The surface covered by this nanobody was a stretch of helices and connecting loops on RNA polymerase subunit sigma-70 from Sphingobacteriaceae. Every structure and outcome I describe came from computer prediction, with nothing measured at the bench.

The target was: MEESIFIKQINDCKGLILKLIGLYAYSINDRNDLYQEILLNAWKGINSFKGNSKFSTWLYKVALNTILTYNRNYKKPISYHSAMEDLIIPVAPQSETREDVQRLHQAIRKLDETDRVIVTLHLEGYENPEISDILGISANYVGVKLFRIKNQLQTFLTQL

The starting nanobody was: QVQLQESGGGLVQAGGSLRLSCTASGRTSSLYVTGWFRQAPGKDREFVAAIYLSDDYLDNAGSVKGRFTISRDNAKNTVYLQMNSLKPEDTAVYYCAANRNERIGHEEFIEYWGQGTQVTVSS

Backbone model:
């Protein structure tokens, strides 16, 4: 693939990649590092893309693998005292609706790694078979996980 | 660190039944899900069925729903695939598959494979 075409296709997918990074990154510096690492890994792996799926589906697999590997390798478990609250991503001043979105993102961050991805893709409008292709979970079990995730999020939101 | 061994394959008439077994050994307590894939000649491996070991959720591909039943015997570390009303289209090598996470739907995510057992359904 020619580099200019690759860059164009990456840019078409940038919005969701940044959203996925935002669910896992602890700081602005980590966000920049993760984005650059995703670009590098996608370029290194472009020959493994056979065209059997959408480029965006393949790229989201690369992005998720990069993010999860980065978090495992470069971020250690930290003490439990308000660690997640210290890492809350700043938001622009906004109405009460903005606060509700931030609370939802905080609740999603309490989910385990796989569940965060499932619900994020669901909220972006991906259907269960598409989520199955990206994550390798069966399409039926994606539905089971989404039901459980929605219940977990309701619980987390009542506690925030 | 986990080994899977299938048994129970063979030749059967259309409409007949077979029961496949998959026995796990090694660090089996780390497994999240165990299931079955099959590969017909000239085709990719496809998901057939799975059982999720923490909650006993049973998952069947649409093509075998109602005909195949997955179950387990924890005392024997064994998962069974009961195949009823077999059709010539079910002819394939059947592979036991397992993972330490929930990714059992697509072959590229599978950590542990058995060697496969042939099932042949004659007309």
């Amino acid at each position: 693939m020619e580099e200019s075409i690759f860059i164009k296709q990456i840019n078409d997918c940038k919005g969701l990649i940044l959203k996925l990074i935002g669910l896992y990154a602890y700081s602005i510096n980590d966000r920049n590092d993760l984005y650059q690492e995703i670009l590098l890994n996608a370029w290194k792996g472009i020959n493994s893309f056979k065209g059997n799926s959408k480029f965006s589906t393949w790229l989201y697999k690369v992005a998720l693998n990069t993010i999860l590997t980065y978090n495992r390798n470069y971020k250690k478990p930290i003490s439990y005292h308000s660690a997640m609250e210290d890492l809350i991503i700043p938001v622009a001043p906004q109405s009460e609706t903005r606060e509700d979105v931030q609370r939802l993102h905080q609740a999603i961050r309490k989910l385990d790694e796989t569940d965060r991805v499932i619900v994020t893709l669901h909220l972006e409008g991906y259907e269960n078979p598409e989520i199955s292709d990206i994550l390798g979970i069966s399409a039926n079990y994606v539905g089971v996980k989404l039901f459980r995730i929605k219940n977990q999020l309701q619980t987390f939101l009542t506690q925030l | 660190q986990v080994q899977l061994q299938e048994s129970g394959g063979g030749l059967v008439q259309a409409g007949g039944s077979l029961r496949l077994s998959c026995t796990a050994s090694g660090r089996t307590s780390s497994l999240y899900v165990t299931g079955w894939f099959r590969q017909a000649p000239g085709k990719d491996r496809e998901f057939v069925a799975a059982i999720y070991l923490s909650d006993d959720y049973l998952d069947n591909a649409g093509s075998v729903k109602g005909r195949f039943t997955i179950s387990r015997d924890n005392a024997k570390n064994t998962v069974y695939l009961q195949m009823n009303s077999l059709k010539p289209e079910d002819t394939a090598v059947y592979y036991c598959a397992a993972n330490r996470n929930e990714r059992i739907g697509h072959e590229e995510f599978i950590e542990y494979w058995g060697q496969g057992t042939q099932v042949t359904v004659s007309s």

I number residues sequentially along each chain. The binder's CDR3 lay against the target's Gly136 loop, held by backbone hydrogen bonds, while CDR2 faced the helix carrying target Tyr141 and Arg148. Each candidate carried mutations in the binder and was compared with the parent sequence, the best design up to then.

The first candidate combined Tyr32Lys, Tyr52His, Arg103Phe and Ile110Tyr. Tyr52 had rested on target Tyr141 and Arg103 on target Leu135 and Gly136; the others made little contact. My guess from the prediction was that these mutations weakened binding. The complex could not be modelled reliably, leaving the cause unclear.

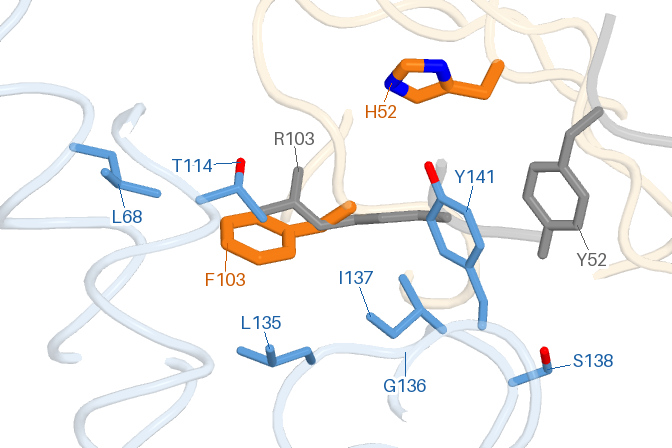
Arg103Phe and Tyr52His near target Leu135 and Tyr141, with old side chains gray, new ones orange and target residues blue. Only one of the repeated predictions is pictured each time, with dashes for its possible hydrogen bonds; the description keeps to bonds found in a majority of the models.

Next came Gly105Arg and Phe109Tyr in CDR3. Gly105 had bonded to the backbone of target Gly136, and Phe109 had covered target Leu135 and Gly136. The pair seemed to render the binder about equally potent in predicted binding, and was not kept. Arg105 preserved the backbone bond and Tyr109 added one to target Ile134, but lost CDR2 contacts may have offset the gain.

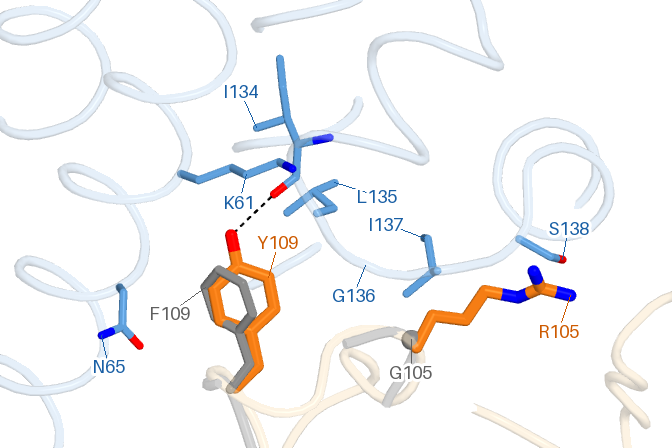
Phe109Tyr and Gly105Arg beside target Ile134, Leu135 and Gly136.

Tyr52Asp and Asp59Asn changed the ring against target Tyr141 and a hydrogen-bond partner of target Ser138 and Asn140. Introduced into the parent sequence, they produced a large predicted loss in binding. No dependable pose emerged; perhaps a small, charged aspartate could not replace aromatic packing.

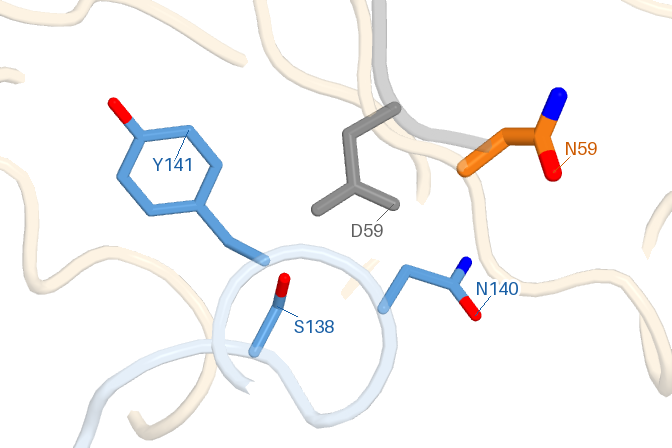
Asp59Asn, laid onto the parent's pose, near target Ser138 and Asn140.

Asp59Gly removed that same hydrogen-bonding side chain, while Gly105Leu added bulk beside target Gly136. I took the prediction to mean that they greatly weakened binding. Without a trustworthy structure, I could not separate their effects.

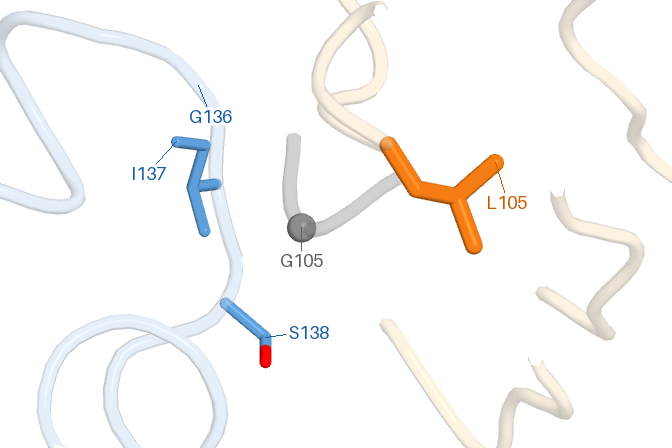
Gly105Leu, laid onto the parent's pose, beside target Gly136 and Ile137.

Ser54Arg altered a position with no lasting contact, and Arg103Phe replaced the arginine bonded to the backbone of target Leu135. The pair was predicted to render the binder more potent, and this candidate became the parent sequence. Arg54 found no steady partner, whereas Phe103 settled against target Thr114, Val117 and Leu135. Covering that largely nonpolar patch plausibly helped, though neither mutation was tested alone.

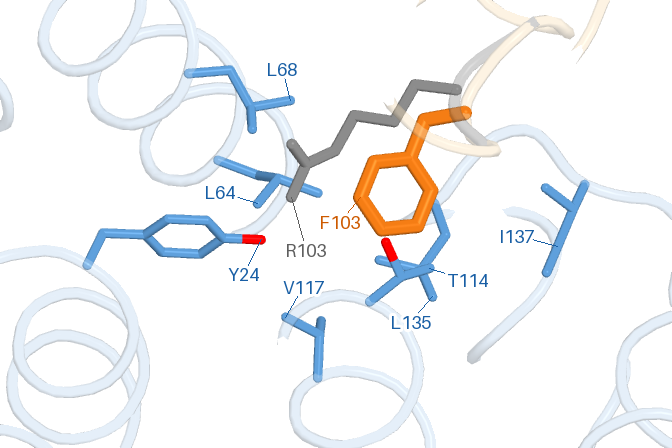
Arg103Phe among target Thr114, Val117 and Leu135.

Phe103Val then shrank that ring, alongside Arg100Gln at a residue that grazed target Arg72. Together they produced essentially no net change in computed binding, so the parent stayed. Val103 touched target Leu135 and Gly136, and CDR2 gained contacts with target Ser138, possibly compensating for the smaller side chain.

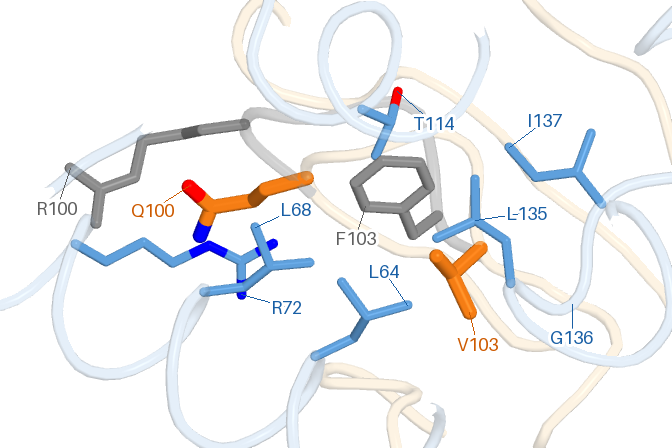
Phe103Val and Arg100Gln with target Leu135, Gly136 and Arg72.

Tyr52Lys and Gly105Val revisited the contacts with target Tyr141 and Gly136. My reading of the model was that they weakened binding severely. The binder could not be placed with confidence; losing the ring, or constraining the loop with a branched valine, might have been responsible.

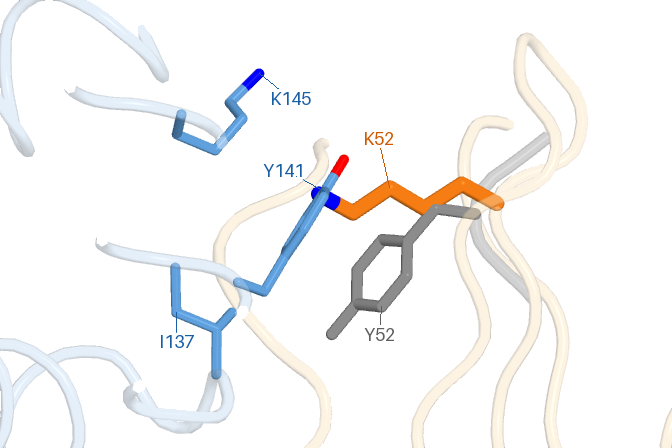
Tyr52Lys, laid onto the parent's pose, near target Tyr141 and Lys145.

Another candidate carried Tyr32Phe, Tyr52Lys, Asp55Leu and Tyr57Ile. Tyr32 had brushed target Thr114, the other three had surrounded target Tyr141, and Asp55 had also paired with target Arg148. The set was predicted to leave the binder far less potent. No reliable arrangement appeared, perhaps because two rings and a salt bridge vanished together.

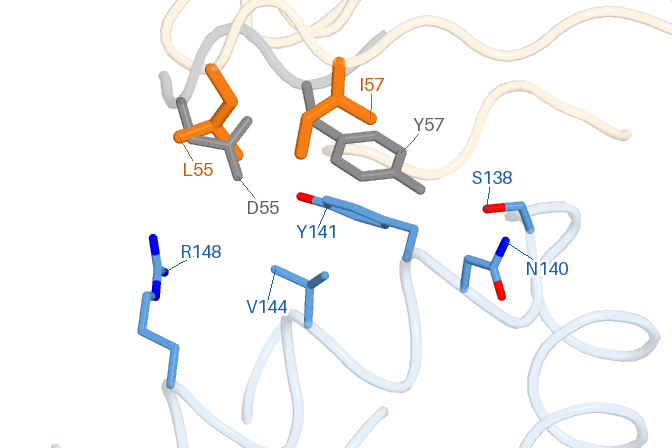
Tyr57Ile and Asp55Leu with target Tyr141, Val144 and Arg148.

Asp55Arg, Phe103Asn, Phe109Leu and Ile110Phe changed that salt bridge, both rings on target Leu135, and a glancing contact with target Arg72. In the parent sequence, they produced a steep loss in modelled binding. The pose was uncertain, but repulsion from target Arg148 and poorer nonpolar packing were both plausible.

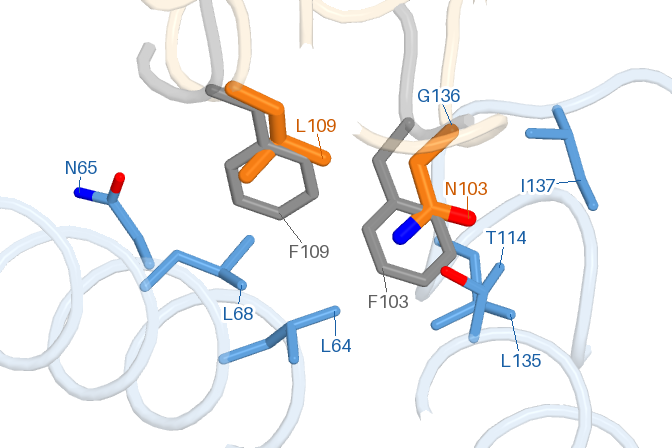
Phe103Asn and Phe109Leu, laid onto the parent's pose, near target Leu64, Leu68 and Leu135.

Asn101Leu and Glu111Gln followed. Asn101 had skimmed target Leu68 and Thr114, and Glu111 had leaned on target Arg72. My guess, given the computation, was that they weakened binding substantially. Leu101 reached target Leu68 and Glu113, and Gln111 stayed on the arginine. These contacts did not explain the drop, although a lost charge attraction may have contributed.

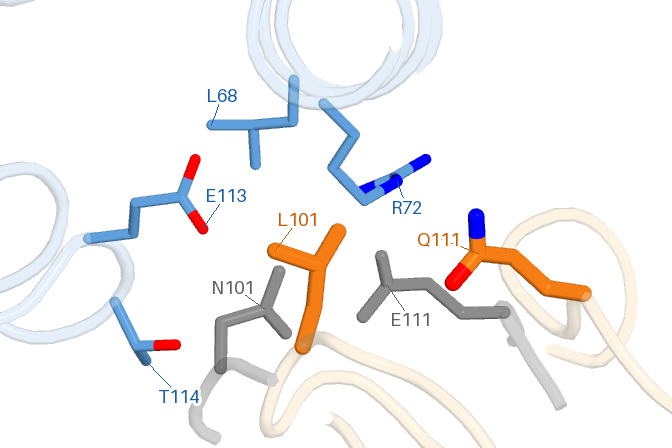
Asn101Leu and Glu111Gln near target Leu68, Arg72 and Glu113.

Tyr57Pro replaced a ring lying on target Tyr141 and Val144, and Ile104Val trimmed a residue lightly touching target Gly136. They appeared to render the binder much less potent in the model. Pro57 lost steady contact, and binder Asp56 took over from Asp55 at target Arg148, suggesting that proline had rearranged CDR2.

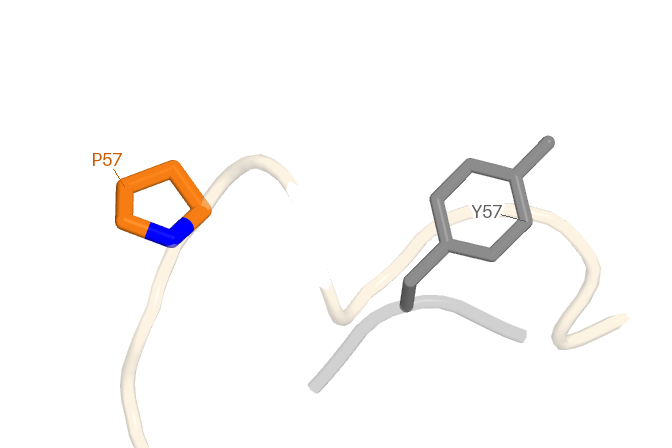
Tyr57Pro, with the old binder laid onto the new pose.

Tyr52Phe and Tyr57Phe removed only the hydroxyls from two rings on target Tyr141. Introduced together, they produced a predicted loss in binding. Both rings still met that tyrosine, but position 57 let go of target Val144. The hydroxyls may have helped orient the rings on this partly polar surface.

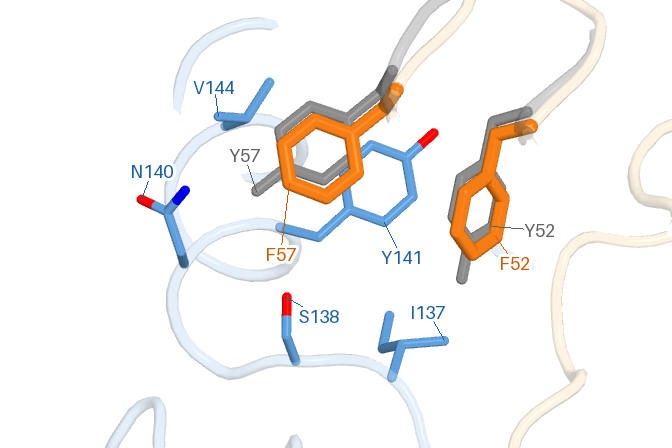
Tyr57Phe and Tyr52Phe around target Ile137, Tyr141 and Val144.

Then came Tyr52His, Arg100Pro, Gly105Arg and Phe109Tyr. The old residues had met, respectively, the target's Tyr141, Arg72 (faintly), Gly136 and a patch including Leu64, Leu68 and Leu135. I read the prediction as strengthened binding, and all four were carried forward. His52 kept its packing and Pro100 made no steady contact. Arg105 retained the backbone bond while lying along target Gly136 and Ile137, and Tyr109 held the leucines while bonding to the backbone of target Ile134. Those additions probably helped, but the same two mutations had been neutral earlier, so context seemed to matter.

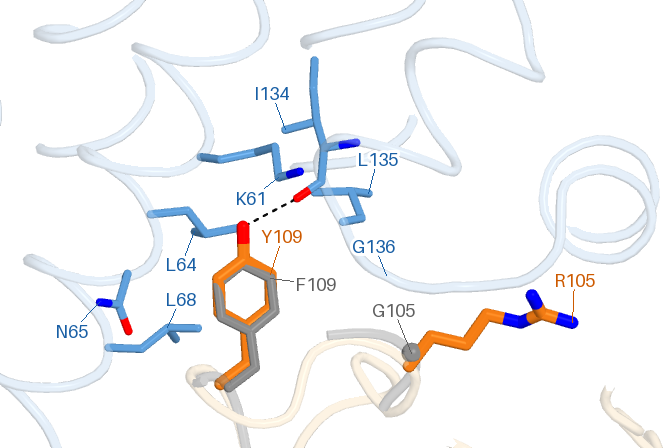
Phe109Tyr and Gly105Arg with target Leu64, Leu68, Ile134 and Gly136.

Asp55Gly and Phe103Gln replaced the partner of target Arg148 and the ring on target Leu64, Thr114, Val117 and Leu135. They were expected, from the model, to render the binder far less potent than its new parent. No convincing complex formed, plausibly because a charge pair and nonpolar packing were both sacrificed.

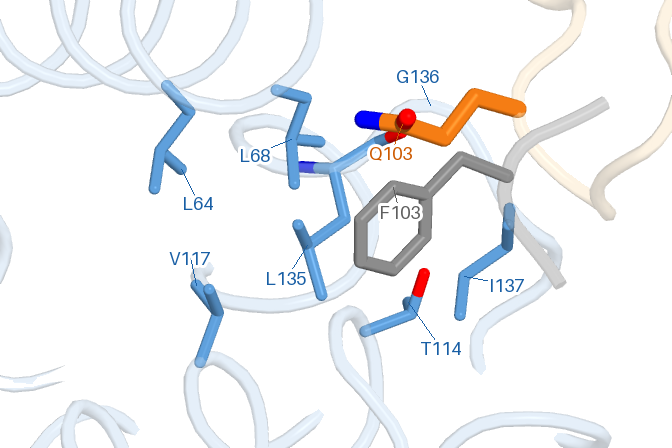
Phe103Gln near target Leu64, Val117 and Leu135.

Asp55Gly returned with Phe103His, changing the same two contacts. Placed in the parent sequence, they produced a large computed loss in binding. Again the pose was unresolved. Keeping a polar ring was apparently insufficient, though the shared Asp55Gly could have explained both results.

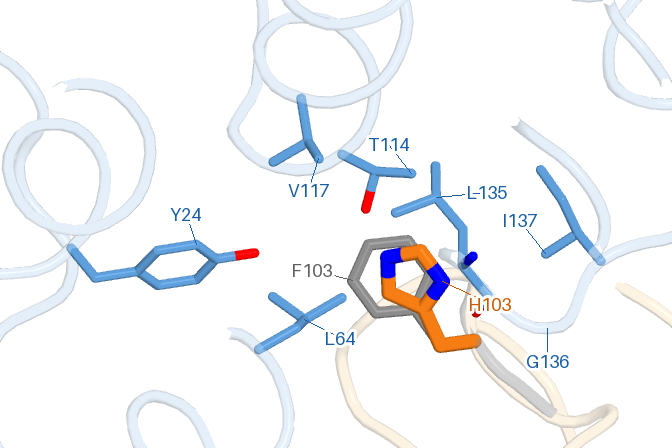
Phe103His, laid onto the parent's pose, near target Thr114, Val117 and Leu135.

Glu108Thr and Tyr109Asp changed two neighbours of target Asn65, the second of which also covered the target's leucine patch. My guess from the modelling was that they sharply weakened binding. Thr108 lost steady contact, while Asp109 formed a salt bridge with target Lys61 and a hydrogen bond with target Asn65. Those polar links probably could not repay uncovering the leucines.

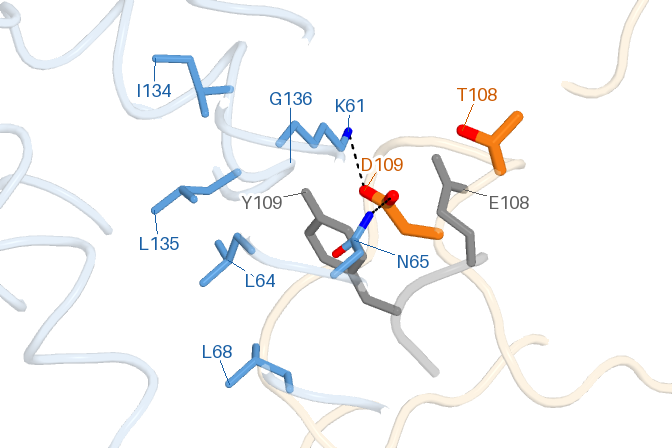
Tyr109Asp and Glu108Thr near target Lys61, Asn65 and Leu135.

Tyr57Phe came with Asn101Gly. Tyr57 had rested on target Asn140 and Tyr141, and Asn101 had grazed target Leu68, Glu113 and Thr114. The pair was predicted to render the binder less potent. Phe57 kept both contacts, but binder Glu108 and Tyr109 slipped off target Asn65 and Leu68, respectively. A looser CDR3 or the missing hydroxyl might have been the cause.

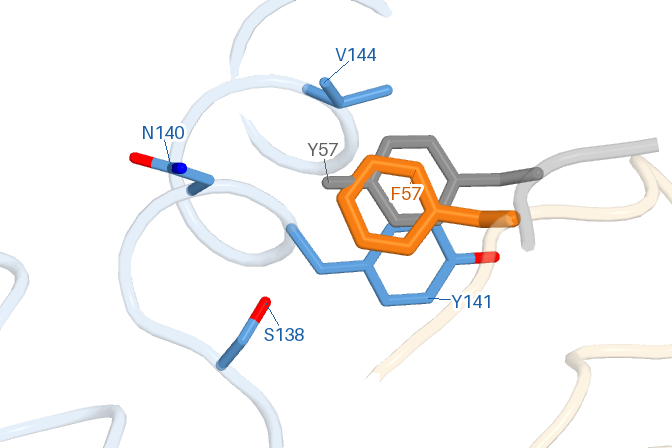
Tyr57Phe beside target Asn140 and Tyr141.

Tyr32Lys and Leu53Pro altered a tyrosine just reaching target Asp112 and Thr114, and a leucine without a steady partner. Introduced into the parent sequence, they produced a predicted gain in binding, and both were kept. Lys32 formed a salt bridge with target Asp112, and Pro53 brushed target Tyr141. Lysine likely suited this acidic edge, while proline may have steadied CDR2.

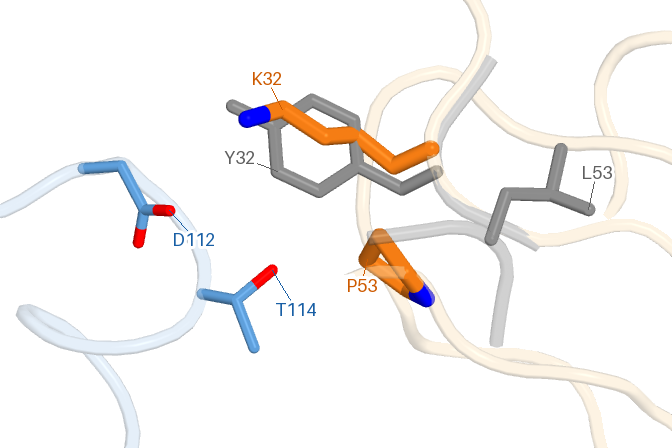
Tyr32Lys and Leu53Pro with target Asp112 and Thr114.

That candidate was the best overall, with predicted binding far better than at the start. It carried Tyr32Lys, Tyr52His, Leu53Pro, Ser54Arg, Arg100Pro, Arg103Phe, Gly105Arg and Phe109Tyr.

Its sequence was: QVQLQESGGGLVQAGGSLRLSCTASGRTSSLKVTGWFRQAPGKDREFVAAIHPRDDYLDNAGSVKGRFTISRDNAKNTVYLQMNSLKPEDTAVYYCAANPNEFIRHEEYIEYWGQGTQVTVSS

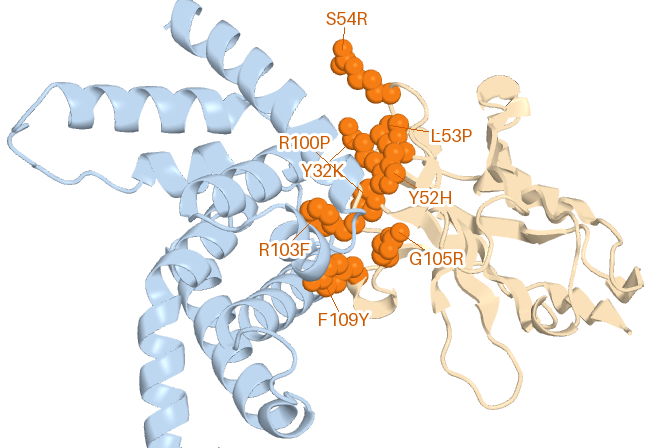
The final complex, with the target pale blue, the binder pale orange and side chains that differ from the start as orange spheres.

So what did this target want? In CDR3, the predictions favored nonpolar cover around target Leu135: phenylalanine at binder position 103, with valine apparently tolerated, and an aromatic ring at 109, where tyrosine could also bond to the target backbone. Binder positions 104 and 105 held target Gly136 through their backbones, with room for arginine at 105.

In the other loops, they favored histidine or tyrosine at binder position 52 and tyrosine at 57 against target Tyr141, aspartate at 55 opposite target Arg148, and, in company with Pro53, lysine at 32 opposite target Asp112.

They disfavored candidates that lost Asp55 or carried charged residues at binder position 52, proline at 57, asparagine, glutamine or histidine at 103, leucine or valine at 105, or aspartate at 109. Because the mutations always arrived in groups, each of these preferences remained an inference.